# Tuning a minibinder against a barstar domain protein

The target was a barstar (barnase inhibitor) domain-containing protein from Alphaproteobacteria.

Target sequence, possibly one domain of the protein: MRTIHIDCTGVTSPGAFWQRYLDAIAPAQTESFGRNLDAFWDAVEAGGPGWPGEARLVFTHSDALRPLQCEDGTSFLDALRRIADEATATRIELT

Starting minibinder sequence: MRILKREYSGKPVRVSVYRNGGGVFVSVKTEEGSVARYRVDPETTRESLEPVPPLMPVAQAEPLELSDEEEAEIYRLGKEFLNQ

Predicted structure:
């Protein structure tokens, strides 16, 4: 099992975050990935499009994500942290 | 997304309902890691509902088998979520 590091430095939008994620995991059926937190849950917990392979995910400098908001105005970082805490199929760390 | 706890076939499961790539999905996951994943589209009927294989490896010795009643609940959850 490999560790995939995703550096969040300089990310200013959720779209930029998802592109960084996709770039880091390399393309395996990523063209249908929904580029949102629900799709990320599908990928990491249920093996849907965007699945990172048998890998541990480490999001570094994740405090850069603090200003980002979901479409409903809630904190993107808080929602990502909850997914990291709840997922059982993929080990996810935010540093 | 929506997460629920159920008992399917005598096993505690986590049922998740969410969107990905324009589709609605319902996944059912046991504590042991077995997963069943279903796509629910506007054209999906109860009769056409069937599991979608995940990209991740799953335990081959113990596939998750669901009853008609359990799959009917999965269908209903997906359709309700689709209409939100």
């Amino acid at each position: 099992m490999r560790t995939i590091h995703i550096d969040c430095t300089g990310v200013t939008s959720p779209g930029a975050f998802w592109q960084r994620y996709l770039d880091a995991i390399a393309p395996a059926q990523t063209e249908s990935f929904g580029r949102n937190l629900d799709a990320f849950w599908d990928a990491v917990e249920a093996g849907g499009p965007g699945w990172p392979g048998e890998a541990r995910l480490v999001f570094t400098h994740s405090d850069a994500l603090r200003p980002l908001q979901c479409e409903d105005g809630t904190s993107f970082l808080d929602a990502l942290r909850r997914i990291a805490d709840e997922a059982t199929a993929t080990r996810i760390e935010l540093t | 997304m929506r997460i629920l706890k159920r008992e399917y076939s005598g096993k505690p499961v986590r049922v998740s309902v969410y969107r990905n790539g324009g589709g609605v999905f319902v996944s059912v996951k046991t504590e042991e890691g077995s997963v069943a994943r279903y796509r629910v589209d506007p054209e999906t009927t109860r009769e056409s509902l069937e599991p979608v294989p995940p990209l991740m490896p799953v335990a081959q010795a113990e596939p998750l088998e669901l009853s008609d009643e359990e799959e009917a609940e999965i269908y209903r959850l997906g359709k309700e979520f689709l209409n939100q």

All structures and binding effects described here were predicted by computer, and none was measured in a lab.

## The fourth strand and the binder's loops

The first step was Arg37Tyr, and versus the starting sequence, the variant was predicted to be the weaker binder. Arg37, on the binder's fourth strand, had formed a salt bridge with target Asp42 and rested against target Ala46. The variant could not be placed reliably on the target, but tyrosine's lack of a positive charge was a plausible cause.

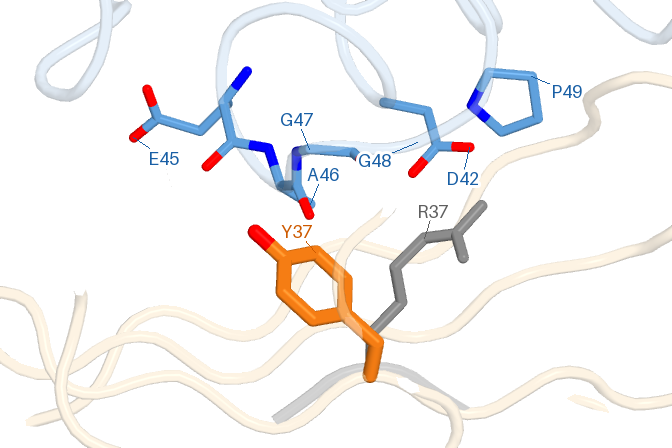
Arg37Tyr laid onto the earlier design's pose, with the old side chain in gray, the new one in orange and target residues, including Asp42 and Ala46, in blue. In every panel, a dashed line is a polar contact in that particular model; the discussion ignores those that don't recur across predictions.

With Met1Ile, the binder appeared in the prediction to hold the target less tightly. Met1, at the tip of the binder's chain, had leaned on target Trp41. No dependable pose emerged, though a flexible methionine may fit that ring better than branched isoleucine.

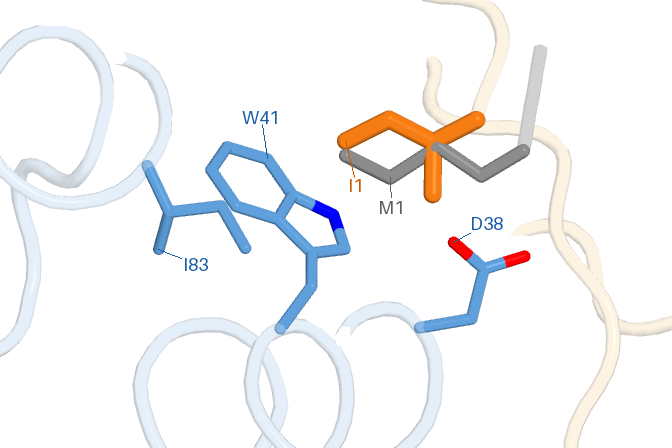
Met1Ile beside target Asp38, Trp41 and Ile83.

Introducing Met56Ile gave a decline in predicted binding. Met56 sat in a binder loop, touching target Ala46, Gly47 and Trp51. The new arrangement was uncertain, but isoleucine is also hydrophobic, so reach or shape probably mattered.

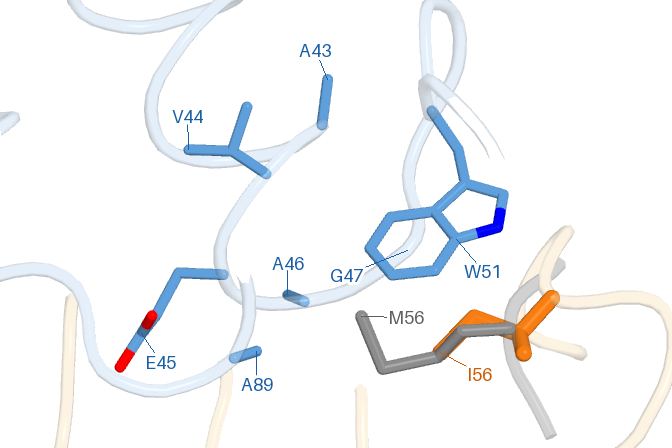
Met56Ile near target Ala46, Gly47 and Trp51.

Following Arg37Trp, computed affinity fell sharply relative to the parent sequence, which was still the starting design. Like tyrosine, tryptophan could not keep the salt bridge to target Asp42. Its greater bulk may have added to the cost, although there was no trustworthy pose to check.

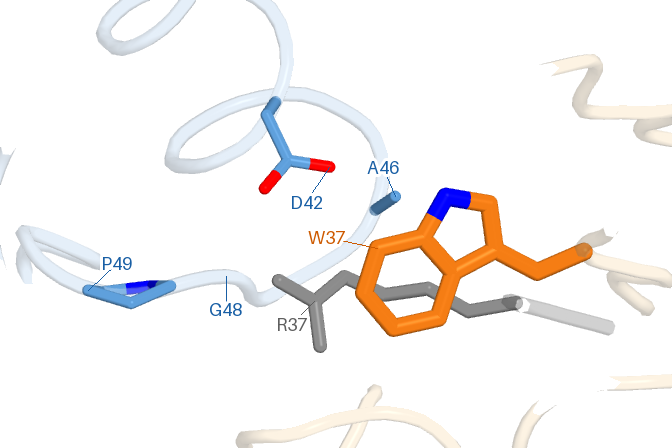
Arg37Trp with target Asp42, Ala46, Gly48 and Pro49.

Versus the parent sequence, the Arg37Asn variant was modelled as a far weaker binder. Its placement was also unresolved. Since a small polar residue had fared poorly alongside the aromatics, the loss of arginine's charge and reach toward target Asp42 seemed a better explanation than crowding alone.

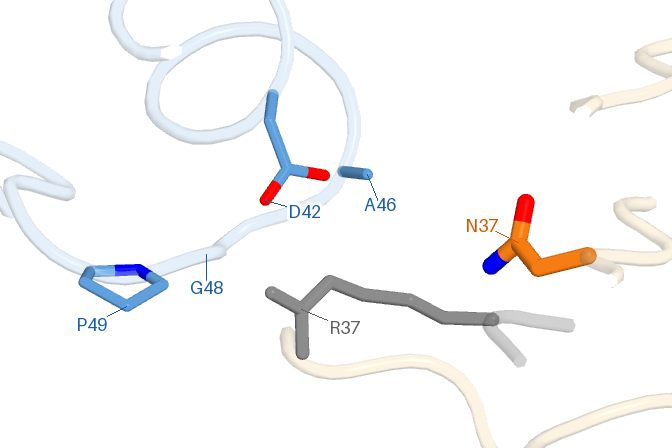
Arg37Asn near target Asp42 and Ala46.

## Around target Ala46

With Ser27Glu, the binder was predicted to bind much less tightly. Ser27, on the binder's third strand, had only grazed target Ala46. There was thus little contact to lose, and with no reliable pose for the glutamate, the drop went unexplained.

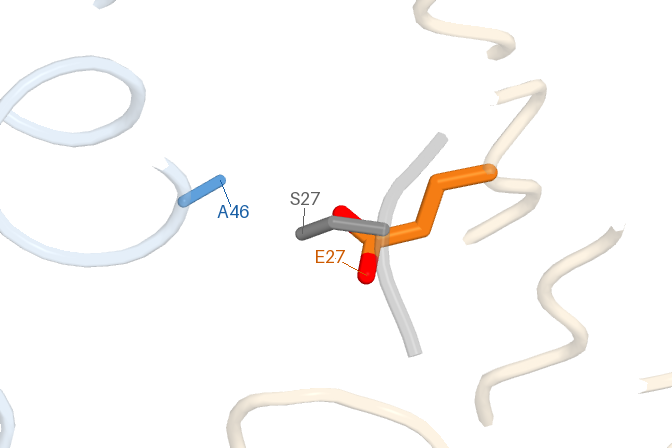
Ser27Glu next to target Ala46.

Introducing Ser27Asp gave an improvement in predicted binding, and this variant became the parent sequence. Aspartate still only brushed target Ala46, and the differences lay elsewhere. Binder Ile3 gained contact with target Glu86, and binder Arg19 made a backbone hydrogen bond to target Asp38. Meanwhile, binder Asn20 lost its hydrogen bond to the target's Gly34 backbone, and binder Lys29 and Val35 stopped packing against target Glu45 and Ala46, respectively. Aspartate and glutamate share a charge, so their opposite outcomes suggested that length mattered here.

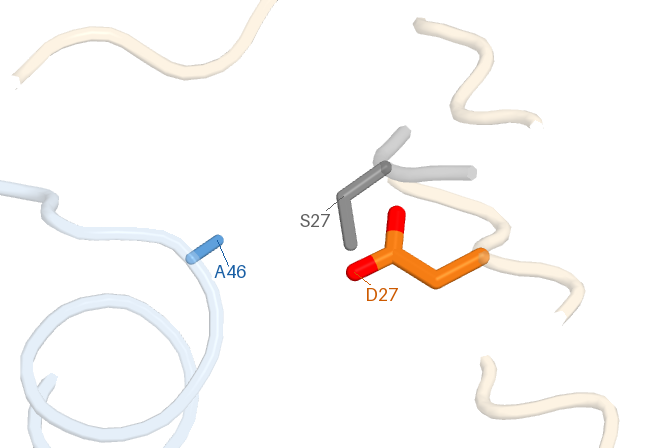
Ser27Asp next to target Ala46.

After Met56Asp, modelled affinity dropped far below that of the new parent sequence. The binder's methionine had been lying against target Gly47 and Trp51. The variant's pose was uncertain, but a short, charged side chain would be a poor substitute on that largely nonpolar patch. As with isoleucine, methionine's reach was lost.

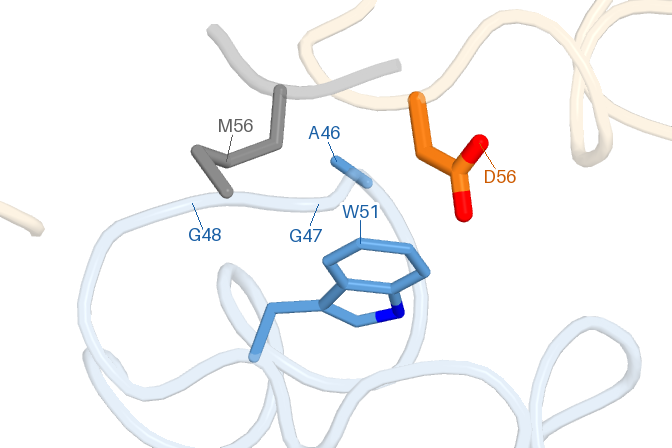
Arranged on the earlier design's pose, Met56Asp is shown with target Ala46, Gly47, Gly48 and Trp51.

Compared with the parent sequence, the Arg37Phe variant was expected to be the weaker binder. The ring settled against target Ala46, but the salt bridge to target Asp42 disappeared. Binder Lys29 gained packing against target Glu45 and a hydrogen bond to its backbone, while losing one to target Thr88. The added packing apparently could not replace the charge pair.

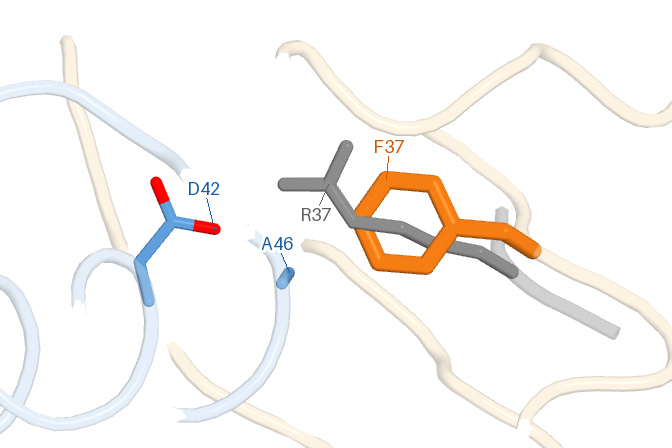
Arg37Phe beside target Asp42 and Ala46.

## Target Glu45 and the neighboring glycine loop

With Arg14Asn, the binder was computed to bind less tightly. Arg14, on the binder's second strand, had engaged the target by lying against Trp41, forming a salt bridge with Glu45 and hydrogen bonding to the Glu86 backbone. The shorter, neutral asparagine scarcely reached Glu86. Binder Lys29 drew closer to target Glu45, evidently without compensating, and binder Asn20 lost contact with target Ala39.

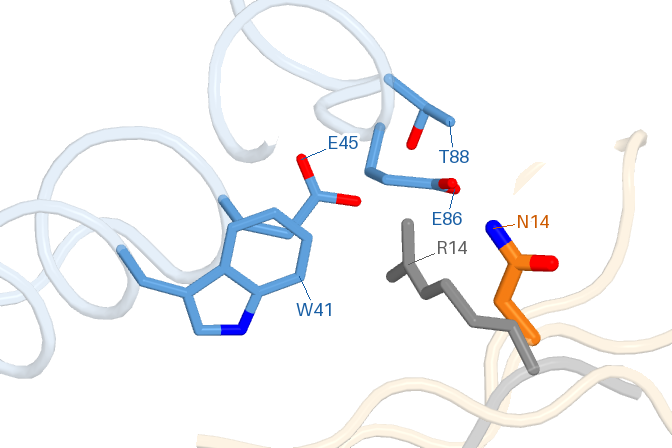
Arg14Asn among target Trp41, Glu45, Glu86 and Thr88.

Introducing Leu55Asn gave a large improvement in predicted binding, and the mutation joined Ser27Asp in the parent sequence. In the previous parent, this loop leucine had only skimmed target Ala46, Gly47 and Gly48. Asparagine nestled against Ala46 and Gly47 and hydrogen bonded to the Ala46 backbone. Such small residues tend to leave their backbone accessible, which probably suited an amide better than a hydrocarbon. Binder Pro57 also gained contact with target Gly47, and binder Ile3 a backbone hydrogen bond to target Arg82.

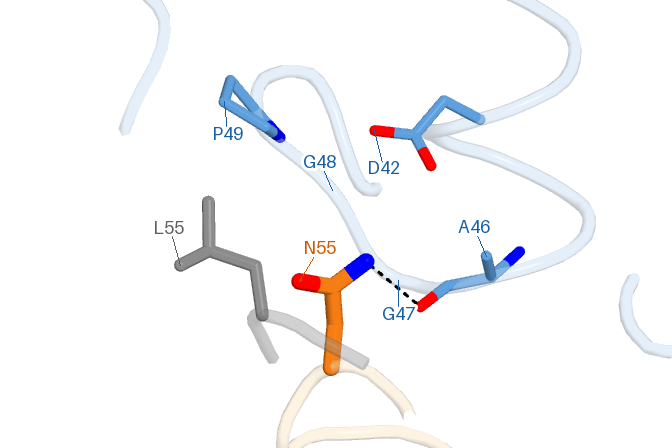
Leu55Asn near target Asp42, Ala46, Gly47 and Gly48.

Following Arg14Leu, predicted affinity decreased relative to the updated parent sequence. Leucine kept the contact with target Trp41 but gave up those with target Glu45 and the Glu86 backbone. New hydrogen bonds, from binder Lys29 to the target's Glu45 backbone and from binder Asn55 to target Asp42, did not appear to cover the loss. Hydrophobic contact seemed to be only part of arginine's job.

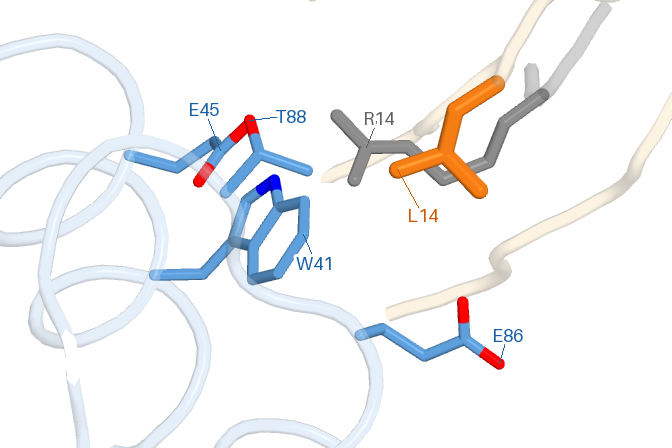
Arg14Leu with target Trp41, Glu45, Glu86 and Thr88.

## The strands facing target Asp38 and Trp41

Versus the parent sequence, the Ile3His variant was predicted to be a much weaker binder. Ile3, on the binder's first strand, had touched target Glu86 and made the backbone hydrogen bond to target Arg82. Histidine lost that bond but touched both Glu86 and target Trp41.

Farther away, binder Met1 and Arg37 gained packing against target Asp38 and Ala46, respectively. However, binder Ser16 lost its hydrogen bond to target Trp41, and binder Asn55 and Pro57 lost their respective packing against target Ala46 and Gly47. The polar ring may have unsettled the fit across the interface.

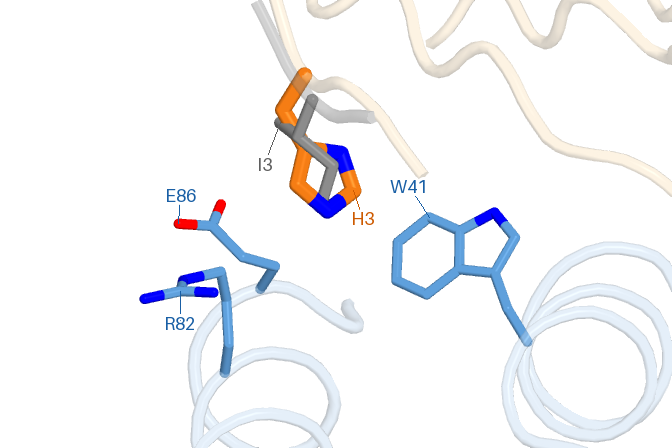
Ile3His beside target Trp41, Arg82 and Glu86.

With Arg19Pro, the modelled binder held the target more tightly, and the mutation was carried forward. At this second-strand position, a backbone hydrogen bond to target Asp38 gave way to proline packing against the same residue. Binder Met1 lost contact with target Ile83, and the hydrogen bonds from binder Ile3 to target Arg82 and binder Ser16 to target Trp41 disappeared. These contacts did not explain the gain, though proline may have stiffened the backbone in a useful shape.

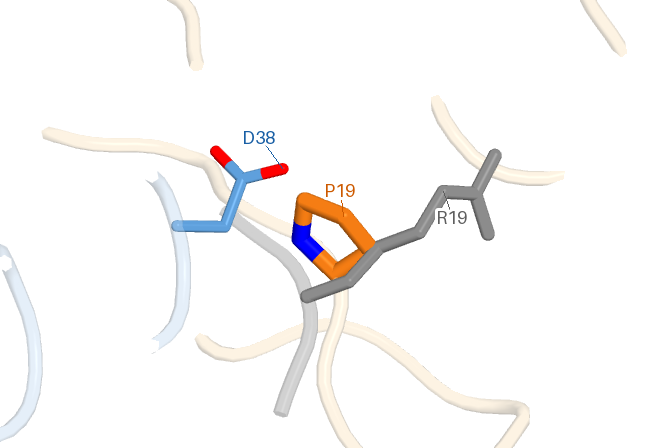
Arg19Pro next to target Asp38.

Introducing Arg14Trp gave a steep decline in computed binding. The binder's arginine had been lying against target Trp41 and Glu45, pairing with the latter's charge and bonding to the target's Glu86 backbone. No reliable pose was found, but tryptophan, like asparagine and leucine, could not supply the salt bridge, and its size may have hurt further.

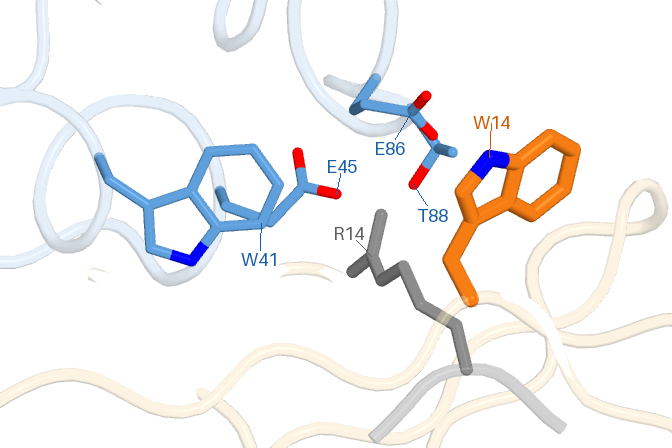
Arg14Trp among target Trp41, Glu45, Glu86 and Thr88.

After Ser16Asp, expected affinity fell far below that of the parent sequence. Ser16, on the binder's second strand, had rested against target Trp41. The variant's placement was unclear, but a negative charge would plausibly be unwelcome beside that ring, in a target region already carrying Asp38, Asp42 and Glu45.

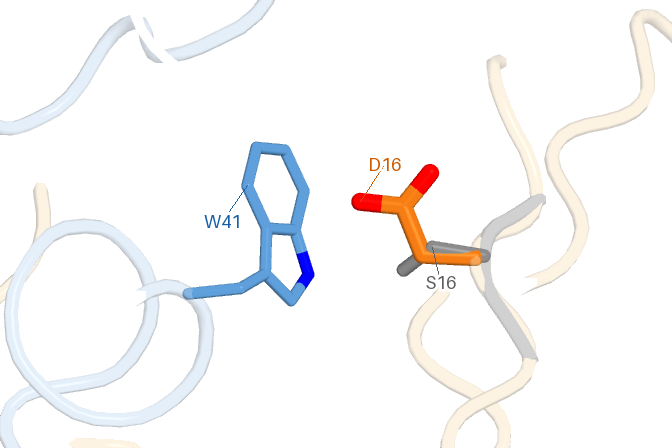
Ser16Asp laid onto the earlier design's pose beside target Trp41.

## The whole interface

The best design was Arg19Pro+Ser27Asp+Leu55Asn. It was predicted to bind far better than the starting sequence, and its interface was modelled with confidence.

Final sequence: MRILKREYSGKPVRVSVYPNGGGVFVDVKTEEGSVARYRVDPETTRESLEPVPPNMPVAQAEPLELSDEEEAEIYRLGKEFLNQ

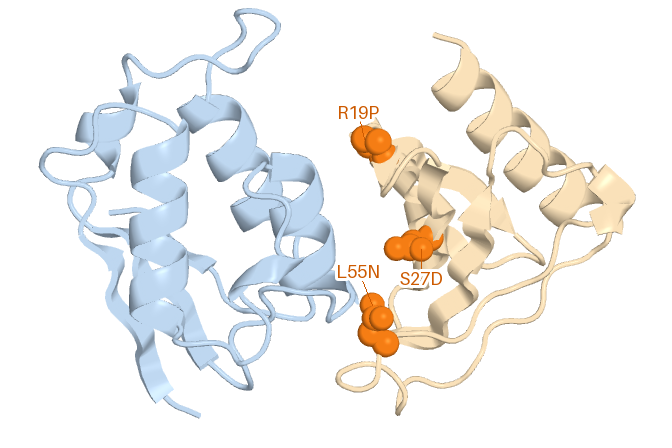
The final complex, with the target in pale blue, the binder in pale orange and the side chains that differ from the start as orange spheres.

The predictions favored long, positively charged side chains opposite the target's acidic helical residues, with binder Arg14 pairing with target Glu45 and binder Arg37 with target Asp42. Every neutral replacement tried for either arginine lowered predicted binding. Binder Lys29 and Tyr18 also engaged Glu45 and Asp42, respectively, but were never mutated.

Around target Trp41 and Glu86, the predictions preferred a flexible methionine at binder position 1, isoleucine over histidine at 3, and a small, uncharged serine at 16. Along the target's stretch from Ala46 to Trp51, they favored an asparagine at binder position 55 that could bond to backbone, with binder Pro57 and Val58 packing nearby. They also preferred proline at binder position 19, aspartate at 27 and methionine at 56, although neither of the last two made close contact in the final model.

The changes to avoid, by these predictions, were removing either salt-bridging arginine, swapping methionine for isoleucine at binder positions 1 or 56, placing aspartate at 16 or 56 near the target's tryptophans, and using the longer glutamate at 27.